# Side-chain changes in a minibinder against nitrogen regulatory protein P-II

The target, P-II from Bacteroidales: MKLLVVLSIKEYQERVASLLHDAGIKRFSVTDITGYKKKEENLGWFAANASNAKTNSIMLFSFVSKEIADKAITEIDSCNIETNNPFPVHAFVLDVENFSKLI

The starting binder, 81 residues long: SNFINVSPKFLKLLARIAAVVIVPELLEDGLEEEDDEYSVTDSNDRNYDDDGNYEDLPSYTVTVTLKEVREMKRALEAQAQ

This is the structural model for those sequences.
């Protein structure tokens, strides 16, 4: 069993979800992702967070067979190439066999 | 239940993996250091089942250093081959 993790700009959420569904992925988790650099002079919770937040990214993940994961990766690579996409969709496939040790 | 069963440790791991994509977009030209710290937060987490029903999941913030991000990126790239 594999873990497929997909990251994209939020504007592509529907396209990515449709692409994964067409590959046979019907169970998934979705989350919004933001990030910022922690600044030394503003280690408090005010100005450092407001200017560097990134709210445009989503992450999807699902536990899938190797065959479905390989198909999803192929579809994502084709999508990125065909559209000459300035904001590529990123995907990772991980082995879940050791995952329970991290839970 | 048809939902993916996830734990807090798993969700925190996923936030660290997401940092591999997000942190490079936050870098400052020529000013970054290996011990620079970044916060990555997930929000509005949802599990969807086969029927389109969902449940909310807890949200987490993780802190990672640039060194950790680079190490994780190398490991993920090696696995993707």
């Amino acid at each position: 069993m594999k873990l497929l993790v997909v990251l994209s700009i939020k504007e592509y959420q529907e396209r990515v979800a449709s692409l994964l569904h067409d590959a046979g992925i019907k169970r998934f988790s979705v989350t919004d992702i933001t990030g910022y650099k922690k600044k030394e002079e503003n280690l408090g919770w005010f100005a450092a967070n407001a200017s560097n937040a990134k709210t445009n990214s989503i992450m999807l993940f699902s536990f899938v067979s190797k065959e479905i994961a390989d198909k999803a990766i192929t579809e994502i690579d084709s999508c990125n190439i065909e559209t000459n996409n300035p904001f590529p969709v990123h995907a990772f496939v991980l082995d879940v066999e050791n995952f329970s040790k991290l839970i | 239940s048809n939902f993916i069963n996830v734990s807090p440790k798993f969700l925190k791991l996923l936030a660290r993996i997401a940092a591999v994509v997000i942190v490079p977009e936050l870098l400052e030209d020529g000013l970054e250091e290996e011990d620079d710290e970044y916060s990555v937060t997930d929000s509005n987490d949802r599990n969807y089942d086969d029927d389109g029903n969902y449940e909310d999941l807890p949200s987490y913030t993780v802190t990672v250093t640039l060194k950790e991000v680079r190490e994780m990126k190398r490991a993920l790239e090696a696995q993707a081959q």

The site had two parts. Binder strands 1 and 2 paired through backbone hydrogen bonds with the target's stretch from Phe28 to Lys38. Binder helix 1 and the loop before it covered a hydrophobic face that included the target's Leu7, Ile33, Met59, Phe61, Phe63 and Phe92, with helix 2 at its edge.

All structures and outcomes were computed rather than measured, each effect coming from a comparison of predicted interfaces. Every mutant was built on and compared with the template, meaning the best binder up to that point.

## 1. D49P

D49P was predicted to weaken binding greatly. Binder Asp49 had only grazed the target's Lys26 and Arg27, and the mutant could not be placed reliably, so contacts do not explain the loss. Proline lacks a backbone NH and may have distorted strand 2.

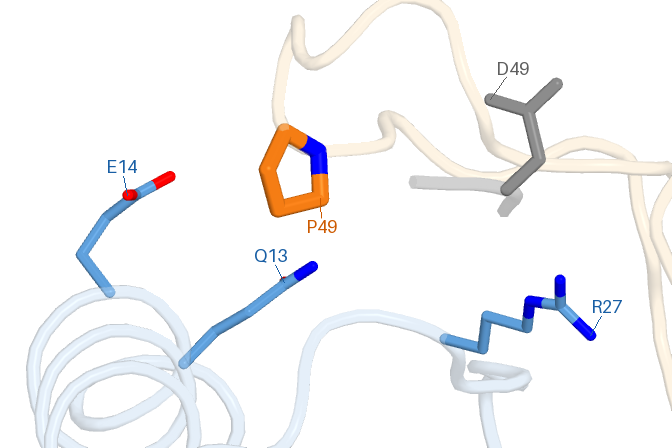
D49P laid onto the template's pose near target Gln13, Glu14 and Arg27, with the old side chain gray, the new one orange and target residues blue. In every panel, a dashed line is a polar contact in that particular model; the text follows the consensus of the predictions, so the two can differ.

## 2. V21I and R46E

With V21I and R46E, the design came out far behind in the prediction and had no dependable pose. Binder Val21 had rested against target Leu7, His90 and Phe92, while binder Arg46 paired with the backbone of target Val30. Crowding on helix 1 or charge reversal on strand 2 could be responsible.

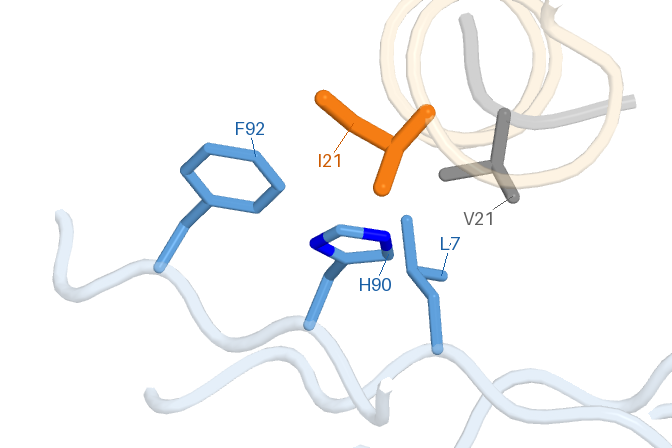
V21I beside target Leu7, His90 and Phe92.

## 3. S39V and Q79M

S39V with Q79M left predicted affinity essentially unchanged, and neither was kept. Binder Val39 preserved serine's backbone pairing with target Tyr36, and binder Glu37 gained a salt bridge to target Lys38. On helix 2, Met79 gave up glutamine's hydrogen bond to the backbone of target Val93. These changes may have been minor or may have cancelled.

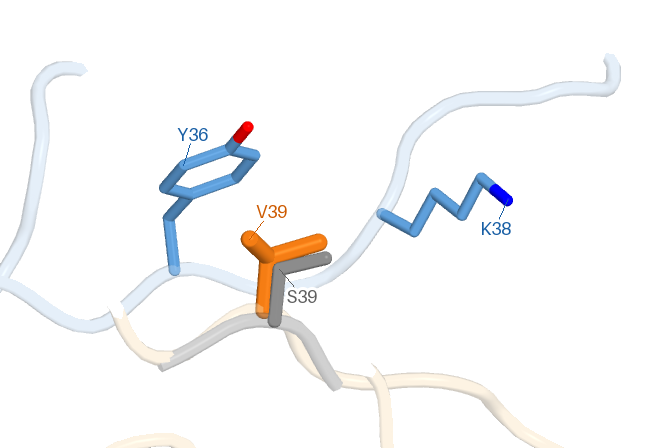
S39V with target Tyr36 and Lys38.

## 4. L26N and D42Q

The modelled interface deteriorated with L26N and D42Q, leaving the binding mode uncertain. Binder Leu26 had covered target Gly35 and Tyr36, and binder Asp42 had touched target Thr31. A polar asparagine plausibly replaced leucine's packing poorly, though neither mutation was tested alone.

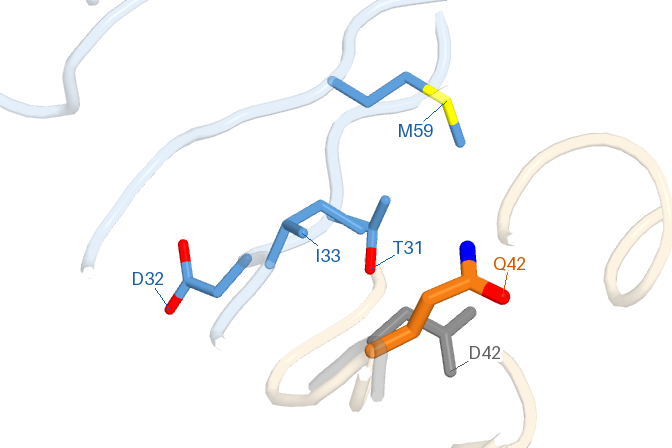
D42Q near target Thr31, Asp32, Ile33 and Met59.

## 5. I4N and Y38W

Predicted affinity was far lower for I4N plus Y38W, and no trustworthy complex emerged. Binder Ile4 had sat against target Phe28 and Phe63, aromatic rings that an amide would be expected to suit badly. The bulkier tryptophan could also have disturbed strand 1, where binder Tyr38 had lain along target Lys37.

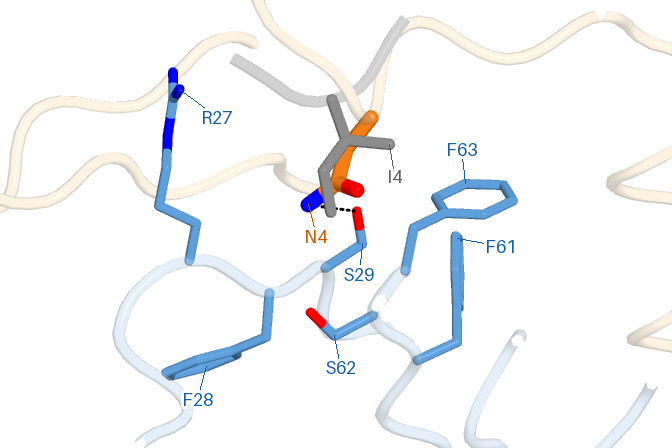
I4N among target Arg27, Phe28, Phe61 and Phe63.

## 6. I22S

I22S alone was expected to reduce affinity sharply. Ile22, on binder helix 1, had made a hydrophobic contact with target Ile33. The mutant's placement was unreliable, but a small, polar serine probably left that surface poorly covered.

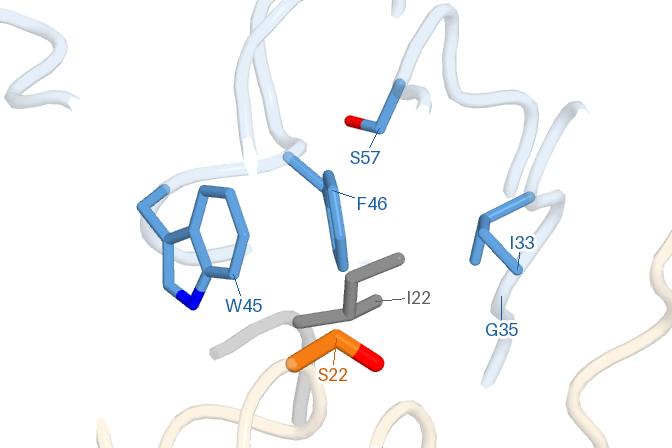
I22S with target Ile33, Gly35, Trp45, Phe46 and Ser57.

## 7. L14Y and Q79I

The mutant carrying L14Y and Q79I came out behind in the prediction, without a convincing pose. Binder Leu14 had nestled against target Met59 and Phe61, where tyrosine's hydroxyl may be costly to bury. Isoleucine, for its part, could not reproduce the side-chain hydrogen bond from binder Gln79 to the target backbone.

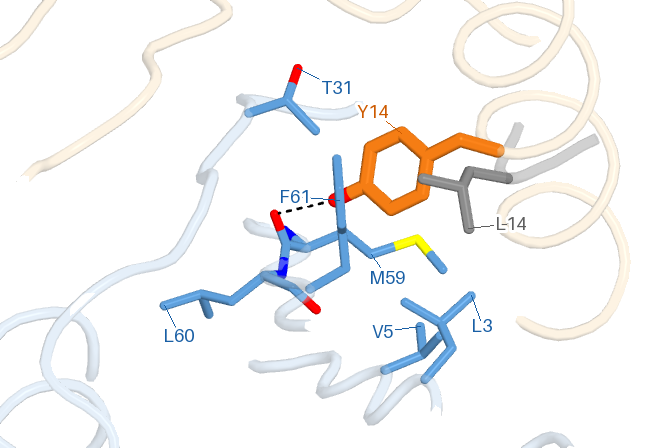
L14Y facing target Leu3, Val5, Met59 and Phe61.

## 8. D45I

D45I was predicted to strengthen binding, and this mutant became the template. In the loop between binder strands 1 and 2, Asp45 had both hydrogen-bonded to and packed against target Thr31. Isoleucine kept only the packing, suggesting that nonpolar cover was worth more here than a bond from a carboxylate, which is costly to strip of water. Elsewhere, binder Ile4, Leu13 and Leu26 picked up contacts with target Ser62, Ile103 and Thr55, respectively.

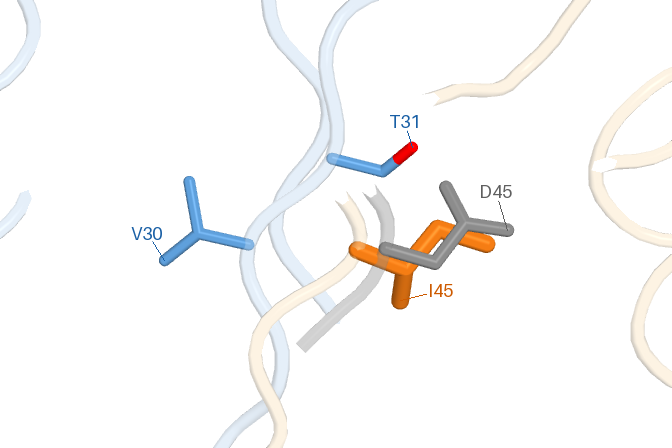
D45I next to target Val30 and Thr31.

## 9. V21E and D36P

Combining V21E and D36P lowered predicted affinity. Binder Glu21 hydrogen-bonded to target His90 and touched Leu7, but lost valine's contact with target Phe92. Binder Pro36 could not keep aspartate's salt bridge to target Lys37, although binder Glu33 formed one instead. Placing a charge in a largely nonpolar patch is one likely cost, and stiffening the loop could be another.

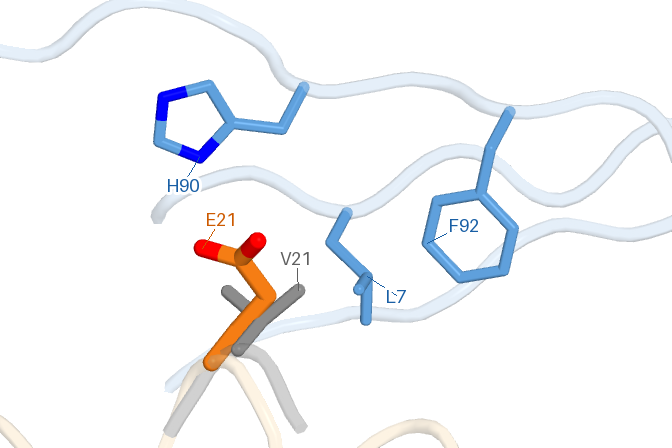
V21E against target Leu7, His90 and Phe92.

## 10. M72W

M72W made no appreciable difference to the prediction and was not retained. Met72, on binder helix 2, had leaned on target Leu102, which tryptophan merely brushed. Packing was both gained and lost elsewhere, so the larger ring apparently brought no net benefit.

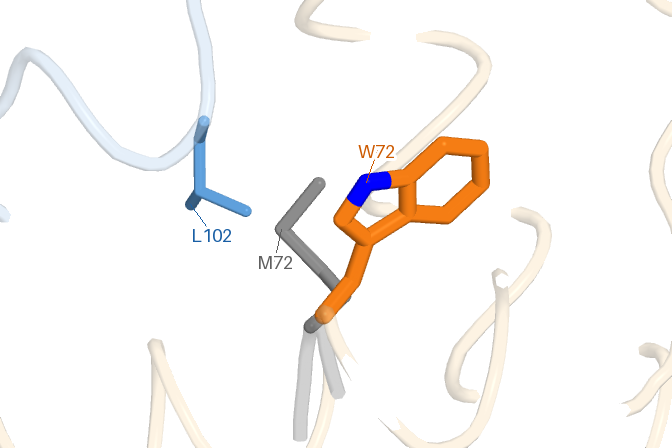
M72W beside target Leu102.

## 11. E28A and Q79Y

Together, E28A and Q79Y were expected to reduce affinity. Alanine removed the salt bridge from binder Glu28 to target Lys37. In this template, binder Gln79 had touched target Leu94 and Asn98 and hydrogen-bonded to the backbone of target Asp95, whereas tyrosine only skimmed Asp95. Either loss could account for the result.

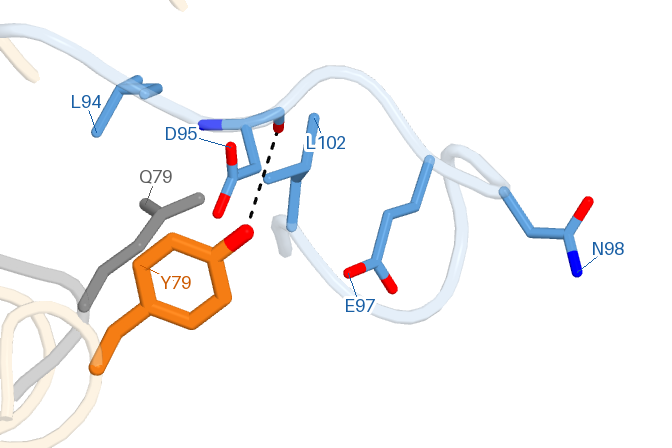
Q79Y near target Leu94, Asp95 and Asn98.

## 12. E37Y and A75I

E37Y and A75I made the modelled interface deteriorate severely, and the binder's position became uncertain. Binder Glu37 had paired with the backbone of target Lys38, while binder Ala75 scarcely reached target Leu102. Losing a negative charge beside the lysine or adding bulk to helix 2 might have hurt, but the contacts cannot settle it.

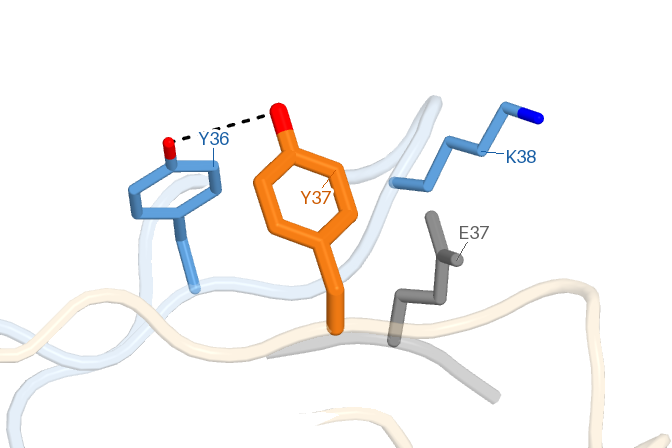
E37Y with target Tyr36 and Lys38.

## 13. E28Q and D42L

With E28Q and D42L, the design came out ahead in the prediction, and both entered the template. Binder Leu42 kept the contact with target Thr31 and also reached Met59, plausibly extending the hydrophobic interface from strand 1. Binder Gln28 traded the salt bridge with target Lys37 for a hydrogen bond to target Asn52. The gain cannot be assigned to either mutation alone.

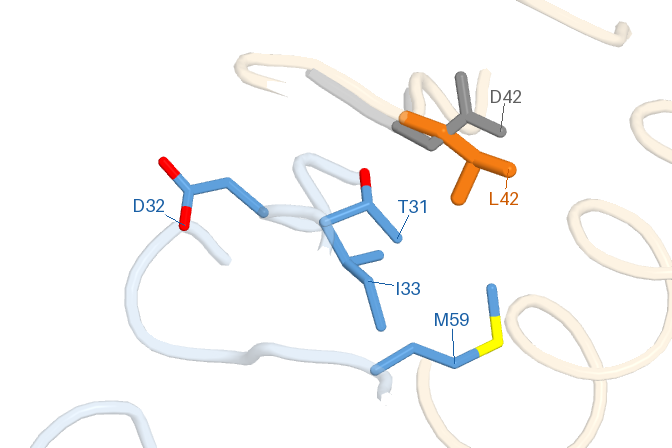
D42L among target Thr31, Asp32, Ile33 and Met59.

## 14. L14F and R46K

Predicted affinity held level with L14F and R46K, so the template stayed. Binder Leu14 had contacted target Val5, Met59 and Phe61, whereas phenylalanine met the target's Leu3, Phe61 and Phe63. Binder Phe10 lost its own contacts with Leu3 and Phe61, as though the rings competed for one surface. Binder Lys46 maintained the backbone pairing with target Val30.

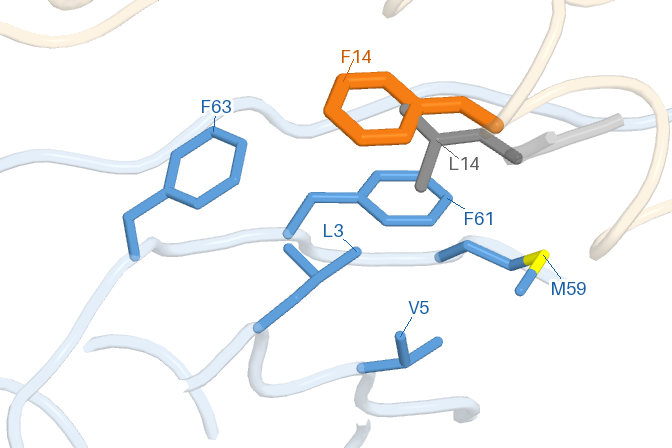
L14F with target Leu3, Val5, Met59, Phe61 and Phe63.

## 15. L42K and Y48V

L42K with Y48V was predicted to weaken binding substantially. Binder Val48 still paired with target Phe28 but lacked tyrosine's reach to target Val30, and binder Ile4 lost contact with Phe28. Binder Lys42 touched target Thr31, Ile33 and Met59, bringing a charge close to mostly nonpolar side chains. Both changes may have contributed.

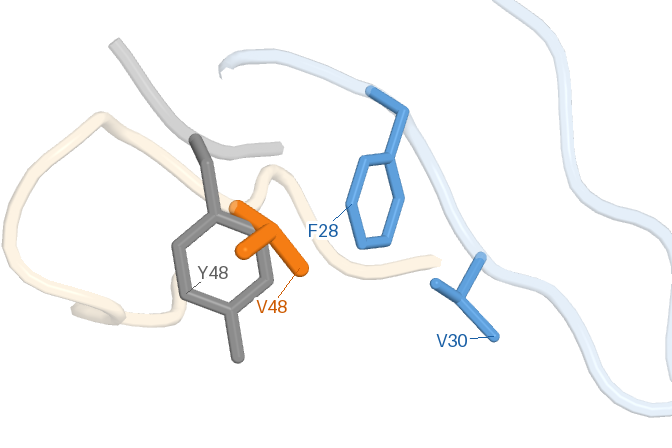
Y48V beside target Phe28 and Val30.

## 16. F10L and S39V

The modelled interface improved with F10L and S39V, and both were carried forward. Binder Leu10 stayed against target Phe63 and Phe99 but gave up Leu3 and Phe61, and binder Leu42 lost target Met59, so broader packing does not explain the gain. Binder Val39 kept serine's contacts, and its branched side chain generally favors strands. As in mutant 3, binder Glu37 formed a salt bridge to target Lys38, though neither mutant isolated S39V.

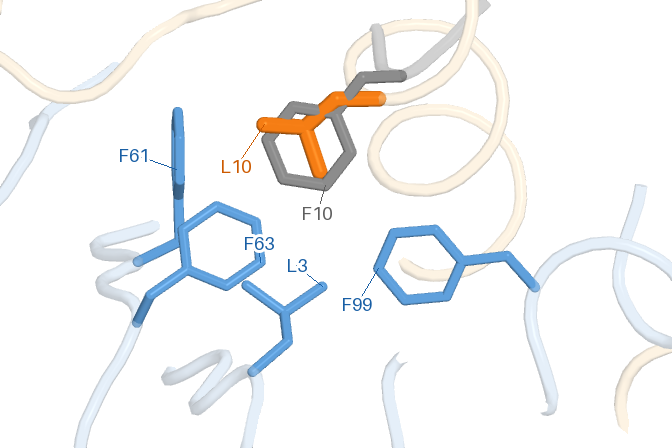
F10L facing target Leu3, Phe61, Phe63 and Phe99.

## 17. N2E and N47T

N2E and N47T came out about even with the template in the prediction and were not kept. Binder Glu2 replaced a backbone hydrogen bond to target Arg27 with packing and a salt bridge, perhaps an even trade. Binder Thr47 hydrogen-bonded to target Ser29 just as asparagine had.

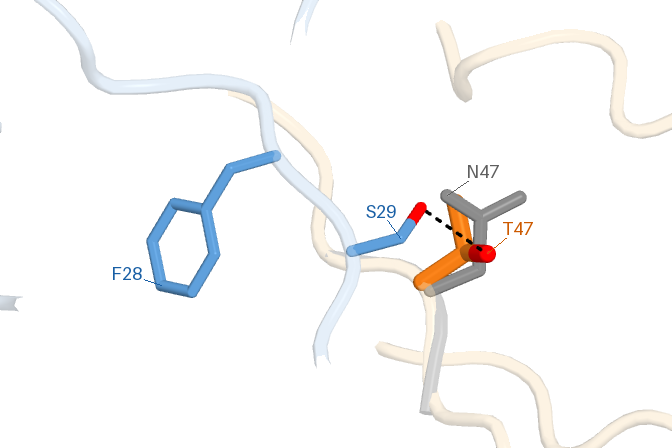
N47T next to target Phe28 and Ser29.

## What this target wants from a binder

The best design was mutant 16, carrying F10L, E28Q, S39V, D42L and D45I. Its predicted affinity was far higher than the starting binder's, and its interface was modelled with confidence.

Its sequence: SNFINVSPKLLKLLARIAAVVIVPELLQDGLEEEDDEYVVTLSNIRNYDDDGNYEDLPSYTVTVTLKEVREMKRALEAQAQ

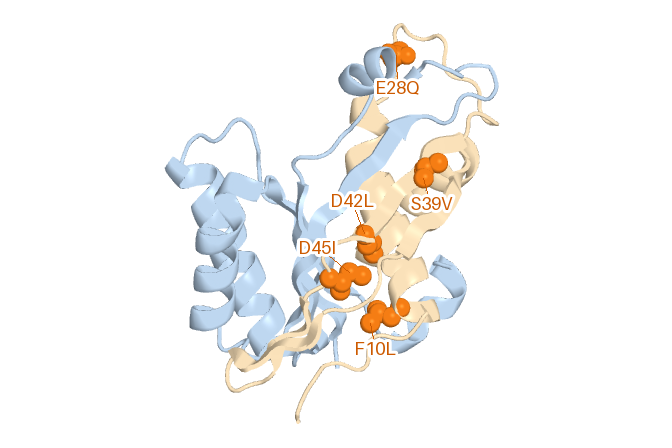
The final complex, with the target pale blue, the binder pale orange and side chains that differ from the start as orange spheres.

The predictions favored a binder that paired its strands along target Phe28 to Lys38 and covered the neighboring face with aliphatic side chains, at binder positions 4, 10, 14, 21, 22 and 26. Single mutations gave the clearest support to binder Ile22, against target Ile33, and binder Ile45, against target Thr31. Paired mutations more tentatively favored the binder's Val39, Leu42 and Tyr48 on the strands, acidic Asp36 and Glu37 near the target's lysines, and glutamine at binder position 28.

The predictions argued against proline at binder position 49 and serine at 22. With less certainty, they also disfavored polar or charged side chains at 4, 21, 26 and 42, and extra bulk at 21. Enlarging binder position 14 to phenylalanine or 72 to tryptophan brought no predicted advantage in the mutants tried.